User: What surface does this minibinder cover on its target, pyridoxine 5'-phosphate synthase from Verrucomicrobiota?

Target: MIEFALKLKPDSVCVVPENRAEISTEGGLDVVKNRERVRACTEAMNEAGIQTSLFIDPDQAQIELSAELKAPWVELHTGAYANAYHTPRRQSEFKRLCVGATIAHGCGLTVNAGHGINYVNIAEVRDIPHLHELNIGHSIVCRALFTGIEEAVREMRVRMNPPQSCVSGHAPRAIL

Starting binder: SMLLVARLRNPVVDEDGREIYRDRLIPIFDDGEHVPAELDSPDGLQVSARRDPDGRWVISAIRVLQ

A model of the two together, with the target as the first chain:
């Protein structure tokens, strides 16, 4: 595993839970349970100049151990939030992400997020503090079945960025 | 228990100077193999976005699962 990744010379590697039947996960990697394997990975990648991201739930113990093991990045698993979006637990799961992002940033980690991000929940996810990168797959593919990939990506980018009020700077020459 | 997903840039420039290859996602299992072709599905795409200096989200990569 590690030796093969070193031969590929990727820009980064993400460490995720394994499901051989499906690549999607219902939760993040348990770094506590996999401490020594994660340590071996982060040490090898850091020596090679390859960024390691740990795909974890937004839990303090997981985040702090990720930093202790010298991973430069974490990706916070947004699945619990996504599953809770239409339930009374939405607000508490969103707060859990925000607290997790703040803890990770305070540990010196680069903070990313992914899993279950869609065209509805993006309106909150985009505002999680300290986010560096968003990773989105399934919902874009599903929309692309109806619109094509170019339009599906364009719409997601629009929804990541709320409308600005008046445009500052040079006044446009308006045509009615 | 765990696997690595490698993110690899793979640009090739066409005769007009445009990039015609997409970036790749390569899953790496404990036995050192990557995902077999029969697991290549429509859900094998990842879109990444990052903030620009003005704080706006921009698409930074589109990666295809290999």
């Amino acid at each position: 595993m590690i030796e093969f990744a070193l031969k590929l010379k990727p820009d980064s590697v993400c460490v995720v839970p394994e499901n051989r039947a499906e690549i999607s996960t219902e939760g993040g990697l348990d770094v506590v349970k996999n401490r020594e394997r994660v340590r071996a990975c982060t040490e090898a990648m850091n020596e090679a100049g390859i960024q390691t991201s740990l795909f974890i739930d937004p839990d303090q113990a997981q985040i702090e151990l990720s930093a202790e093991l010298k991973a430069p990045w974490v990706e916070l698993h947004t699945g619990a939030y996504a599953n809770a979006y239409h339930t009374p637990r939405r607000q508490s799961e969103f707060k859990r992400l925000c607290v997790g992002a703040t803890i990770a940033h305070g540990c010196g980690l680069t903070v990313n997020a992914g899993h279950g991000i869609n065209y509805v929940n993006i309106a909150e996810v985009r505002d999680i503090p300290h986010l560096h990168e968003l990773n989105i797959g399934h919902s874009i593919v599903c929309r692309a079945l109806f619109t094509g990939i170019e339009e599906a990506v364009r719409e997601m980018r629009v929804r990541m960025n709320p409308p600005q009020s008046c445009v500052s700077g040079h006044a446009p020459r308006a045509i009615l | 228990s765990m696997l690595l997903v490698a993110r690899l840039r793979n640009p090739v420039v066409d005769e007009d100077g445009r990039e015609i290859y997409r970036d790749r996602l390569i899953p790496i299992f404990d036995d050192g193999e990557h995902v077999p072709a029969e697991l290549d599905s429509p859900d094998g795409l990842q879109v990444s976005a990052r903030r620009d200096p003005d704080g706006r989200w921009v698409i930074s990569a589109i990666r295809v699962l290999q």

Advisor: It covers two exposed strands and the helices beside them. The binder's first strand pairs with the target's Asp11 to Val16, and its third with the target's Leu134 to Ile136. All structures and outcomes here are computed predictions, not measurements.

User: Hypothetically, would R56W make predicted binding worse or better?

Advisor: Better. Arg56, on the binder's fourth strand, only grazes the target's Asn161. Tryptophan rests against Asn161, Pro172 and Arg173, its broad ring probably covering surface that arginine leaves open. This variant becomes the incumbent, the design to beat.

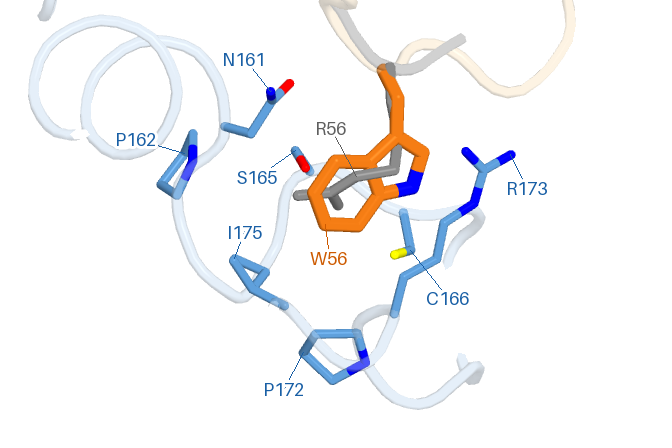
R56W near the target's Asn161, Pro172 and Arg173, with the old side chain gray, the new one orange and target residues blue. The close-ups each come from a single predicted structure, whose polar contacts are dashed; the text follows the consensus of the predictions, so the two can differ.

User: Should A6V bind worse than the incumbent?

Advisor: Yes, it is predicted to. In the first strand, valine keeps alanine's contact with the target's Pro10 and adds Ala5 and Leu8, but the binder's Arg7 loses its salt bridge to the target's Asp11. The branched side chain may crowd the paired strands.

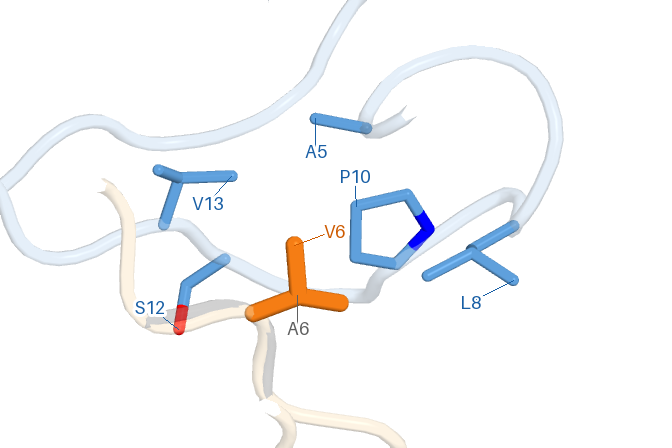
A6V beside the target's Ala5, Leu8 and Pro10.

User: Does the variant with S1D, I28M and R63H bind more tightly?

Advisor: No, far less tightly in the prediction. In the incumbent, Ser1 hydrogen-bonds to the target's Glu18, Ile28 lies against its first helix, and Arg63 forms a salt bridge with its Glu133. The variant has no reliable pose, so the cause is unclear.

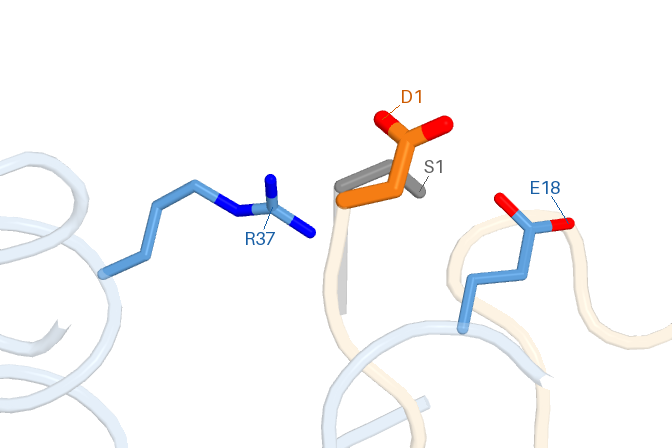
S1D near the target's Glu18 and Arg37.

User: Is combining S1D, R51E and D52I worth synthesizing for tighter binding?

Advisor: No, predicted binding is much worse, again without a trustworthy pose. The incumbent's Arg51 hydrogen-bonds to the backbone of the target's Arg126, and its Asp52 pairs with the target's Arg173. Both links are at risk, and aspartate at position 1 could repel the target's Glu18, but no edit is isolated.

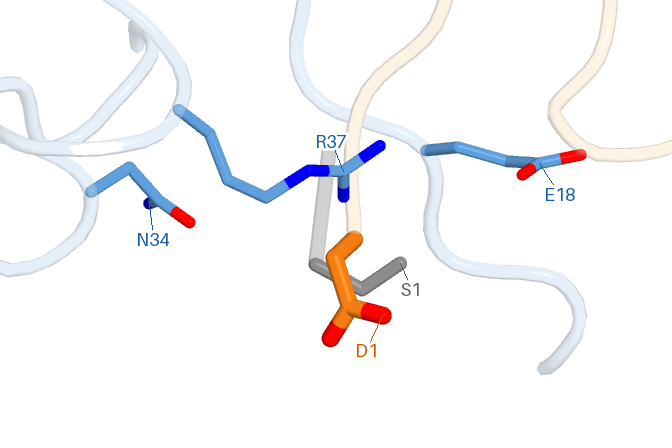
S1D with the target's Glu18, Asn34 and Arg37.

User: Would W56T with W57L hurt or help?

Advisor: Hurt, the prediction says. Threonine gives up the target's Pro172 and Arg173. Leucine stays against the target's Arg126 and Met160 but misses Leu131, Glu133 and Leu134. Shrinking both fourth-strand rings probably leaves too much uncovered.

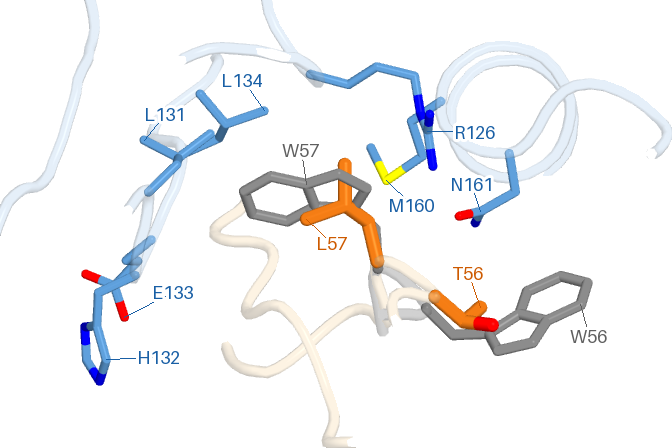
W56T and W57L, with the target's Arg126, Leu134, Met160 and Asn161.

User: Should I expect weaker binding from L4V?

Advisor: Yes, it is modelled as weaker. The binder's Leu4 reaches from the first strand to the target's Met1, Val15 and Cys41, whereas valine meets only Val13. It seems too short for this hydrophobic pocket.

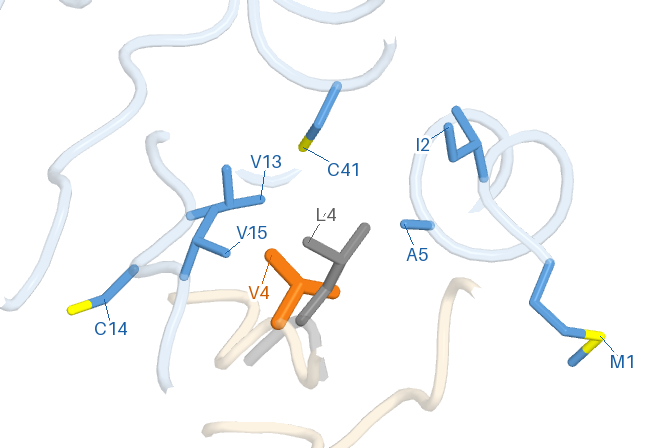
L4V among the target's Met1, Val13, Val15 and Cys41.

User: Do S1I, I26L and R50E together tighten binding?

Advisor: No, predicted binding falls sharply, and the pose is too uncertain to explain why. Isoleucine cannot make Ser1's side-chain hydrogen bond to the target's Glu18, leucine reshapes the binder residue touching the target's Leu8, and glutamate reverses a charge paired with its Glu133. Any could contribute.

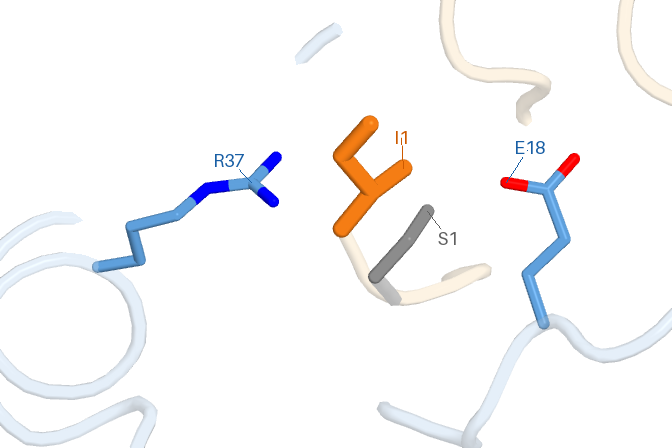
S1I near the target's Glu18 and Arg37, with the variant laid onto the earlier design's pose.

User: Is H34L plus Q46S worth making?

Advisor: Likely so, since predicted binding improves. In a binder loop, His34 touches the target's Phe4, while leucine finds no consistent partner. In the third strand, Gln46 leans on the target's Asn135; serine only brushes Ile136 and Gly137, and the binder's Arg63 now packs against Asn135. These contacts do not clearly explain the gain. Both edits enter the incumbent.

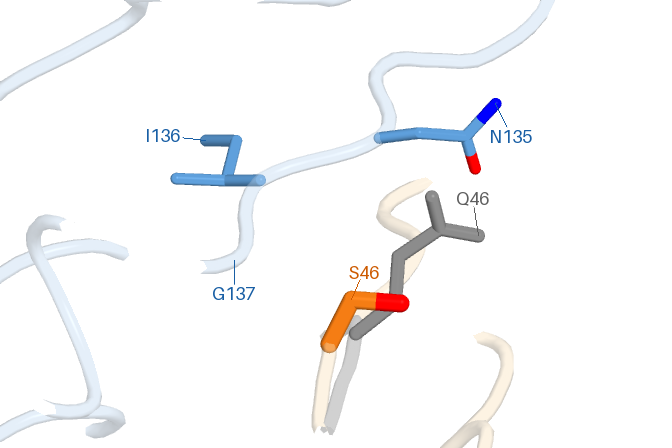
Q46S beside the target's Asn135, Ile136 and Gly137.

User: Would R7K with R50F be worse or better?

Advisor: Far worse, as modelled. Lysine keeps the first strand's backbone pairing but loses arginine's salt bridge to the target's Asp11, side-chain hydrogen bond to Ser12 and contact with Trp73. Phenylalanine hardly reaches the target's His132, which Arg50 touches. Arginine's broad, charged tip may matter at position 7, though both edits could share the blame.

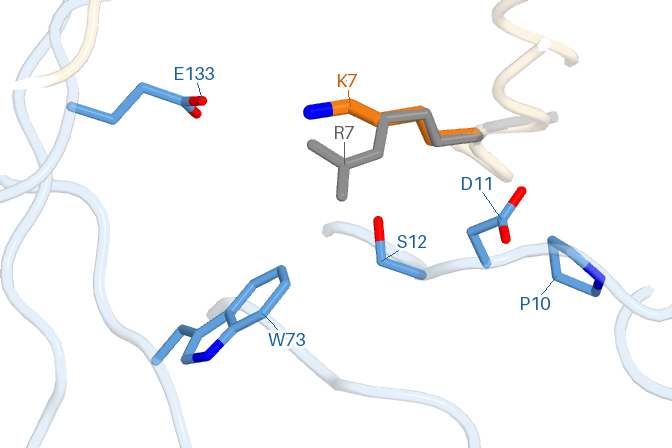
R7K near the target's Asp11, Ser12 and Trp73.

User: Should D30Q bind worse than the incumbent?

Advisor: Yes, much worse by prediction. The binder's loop residue Asp30 forms a salt bridge with the target's Arg37, despite sitting near its like-charged Glu18. Glutamine hydrogen-bonds to Glu18 but abandons Arg37. The salt bridge apparently outweighs the repulsion.

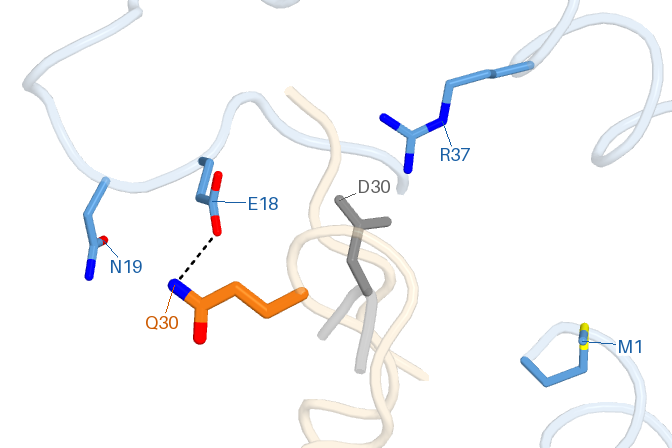
D30Q near the target's Glu18 and Arg37.

User: Does I28Y with A49T bind more tightly?

Advisor: No, it is expected to bind far less tightly. The binder's Ile28, in the second strand, nestles against the target's Met1, Phe4, Ala5 and Leu8; tyrosine keeps only Met1 and adds Arg37. Threonine retains Ala49's contacts with the target's Leu134 and Met160. Lost helix packing is a plausible cause, though neither edit appears alone.

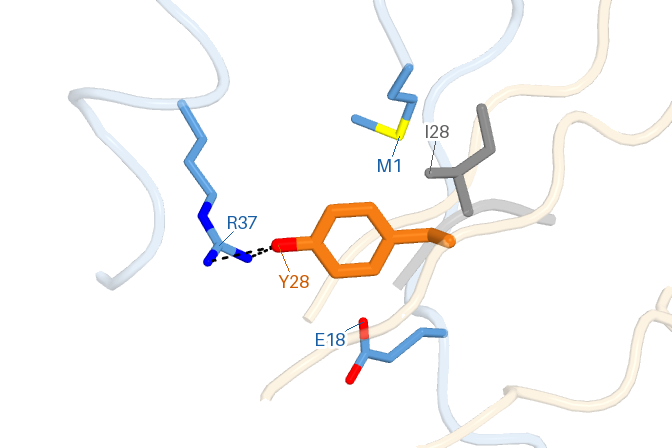
I28Y near the target's Met1, Glu18 and Arg37, with the old binder laid onto the new pose.

User: Is W57Y worth synthesizing?

Advisor: No, it is predicted to bind worse. Tyrosine preserves contacts with the target's Arg126, Leu134, Met160 and Asn161 but loses Leu131 and Glu133. Like leucine, it seems too small for tryptophan's space.

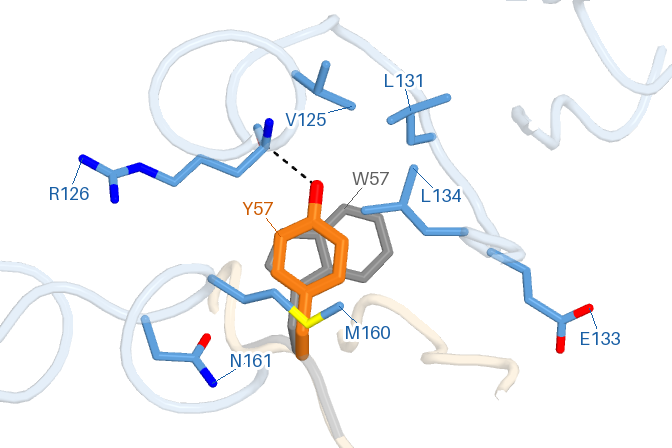
W57Y among the target's Arg126, Leu131, Glu133, Leu134 and Met160.

User: Would L3M with R9Q weaken or strengthen binding?

Advisor: Weaken it greatly, according to the prediction. Methionine keeps Leu3's contacts with the target's Val16 and Glu18. Arg9 only skims the target's Asp11 and Glu133, while Gln9 makes a backbone hydrogen bond to Asp11. The binder's Arg7 switches its salt bridge from Asp11 to Glu133, but these shifts hardly explain so large a drop.

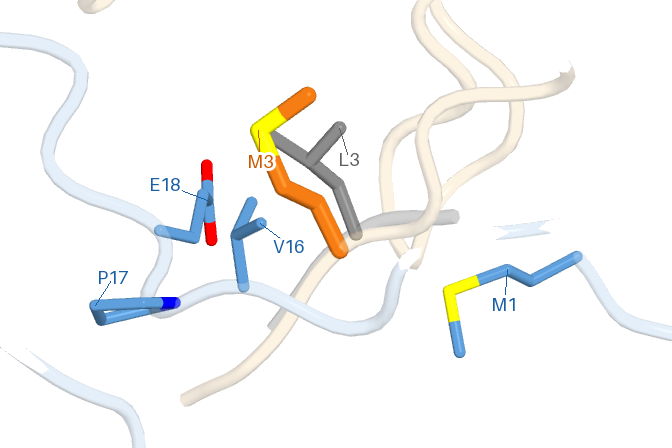
L3M beside the target's Val16, Pro17 and Glu18.

User: Should R50K bind worse?

Advisor: No, predicted binding is about the same. The binder's Arg50 touches the target's His132, while lysine just grazes His132 and Glu133. Keeping the positive charge may suffice at this third-strand position. The incumbent stays.

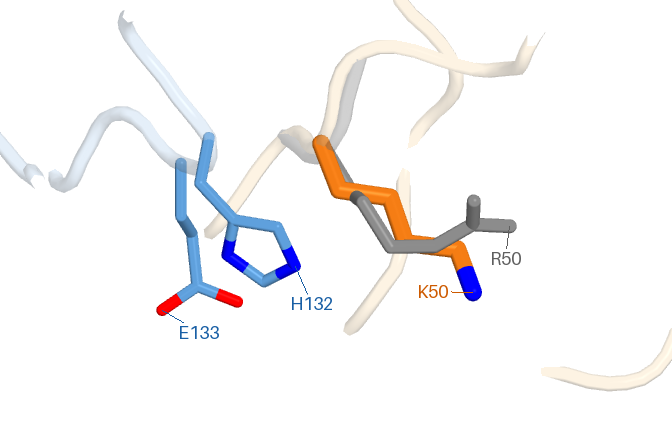
R50K near the target's His132 and Glu133.

User: Does the variant with V5I, F29D and A49F bind more tightly?

Advisor: Yes, more tightly in the prediction. Isoleucine keeps Val5's backbone pairing with the target's Cys14 and adds contact with Val16. Aspartate largely gives up Phe29's packing against the target's Glu18. Where Ala49's side chain meets only the target's Met160, phenylalanine also reaches Ile136, Ile140, Val153, Met156 and Arg157. Filling that mostly hydrophobic pocket plausibly helps, but the edits are not separated. All three carry forward.

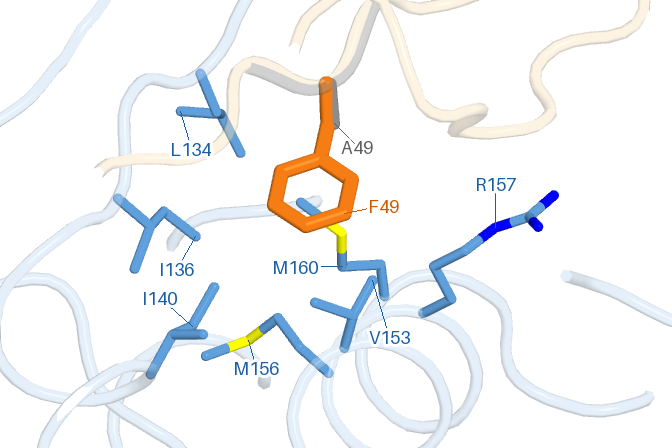
A49F among the target's Ile136, Ile140, Val153, Met156, Arg157 and Met160.

User: Which design comes out best?

Advisor: That last variant, carrying V5I, F29D, H34L, Q46S, A49F and R56W. It is predicted to bind far better than the start, with a confidently modelled interface.

Final binder: SMLLIARLRNPVVDEDGREIYRDRLIPIDDDGELVPAELDSPDGLSVSFRRDPDGWWVISAIRVLQ

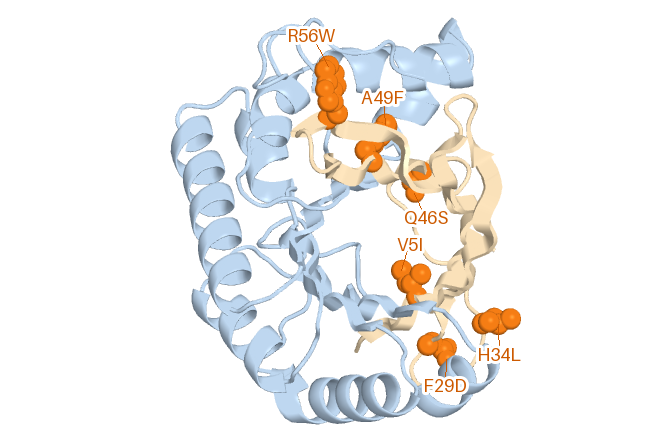
The final complex, with the target pale blue, the binder pale orange and side chains that differ from the start as orange spheres.

User: What does this target want from a binder?

Advisor: The predictions favor backbone pairing along both exposed target strands, supported by well-fitted hydrophobic side chains. On the binder, that means leucine at 4, small alanine at 6 and tryptophans at 56 and 57. Combined edits also suggest isoleucine at 28 against the target's first helix, and phenylalanine at 49 in the pocket beside the target's Met160.

Among charges, they favor the binder's Asp30 facing the target's Arg37 and, less certainly, the binder's Arg7 facing the target's Asp11. Binder position 50 accepts arginine or lysine.

They argue against shrinking binder positions 4 or 57, putting valine at 6, or neutralizing 30. Replacing the binder's Ser1 also looks risky, though that edit never appears alone.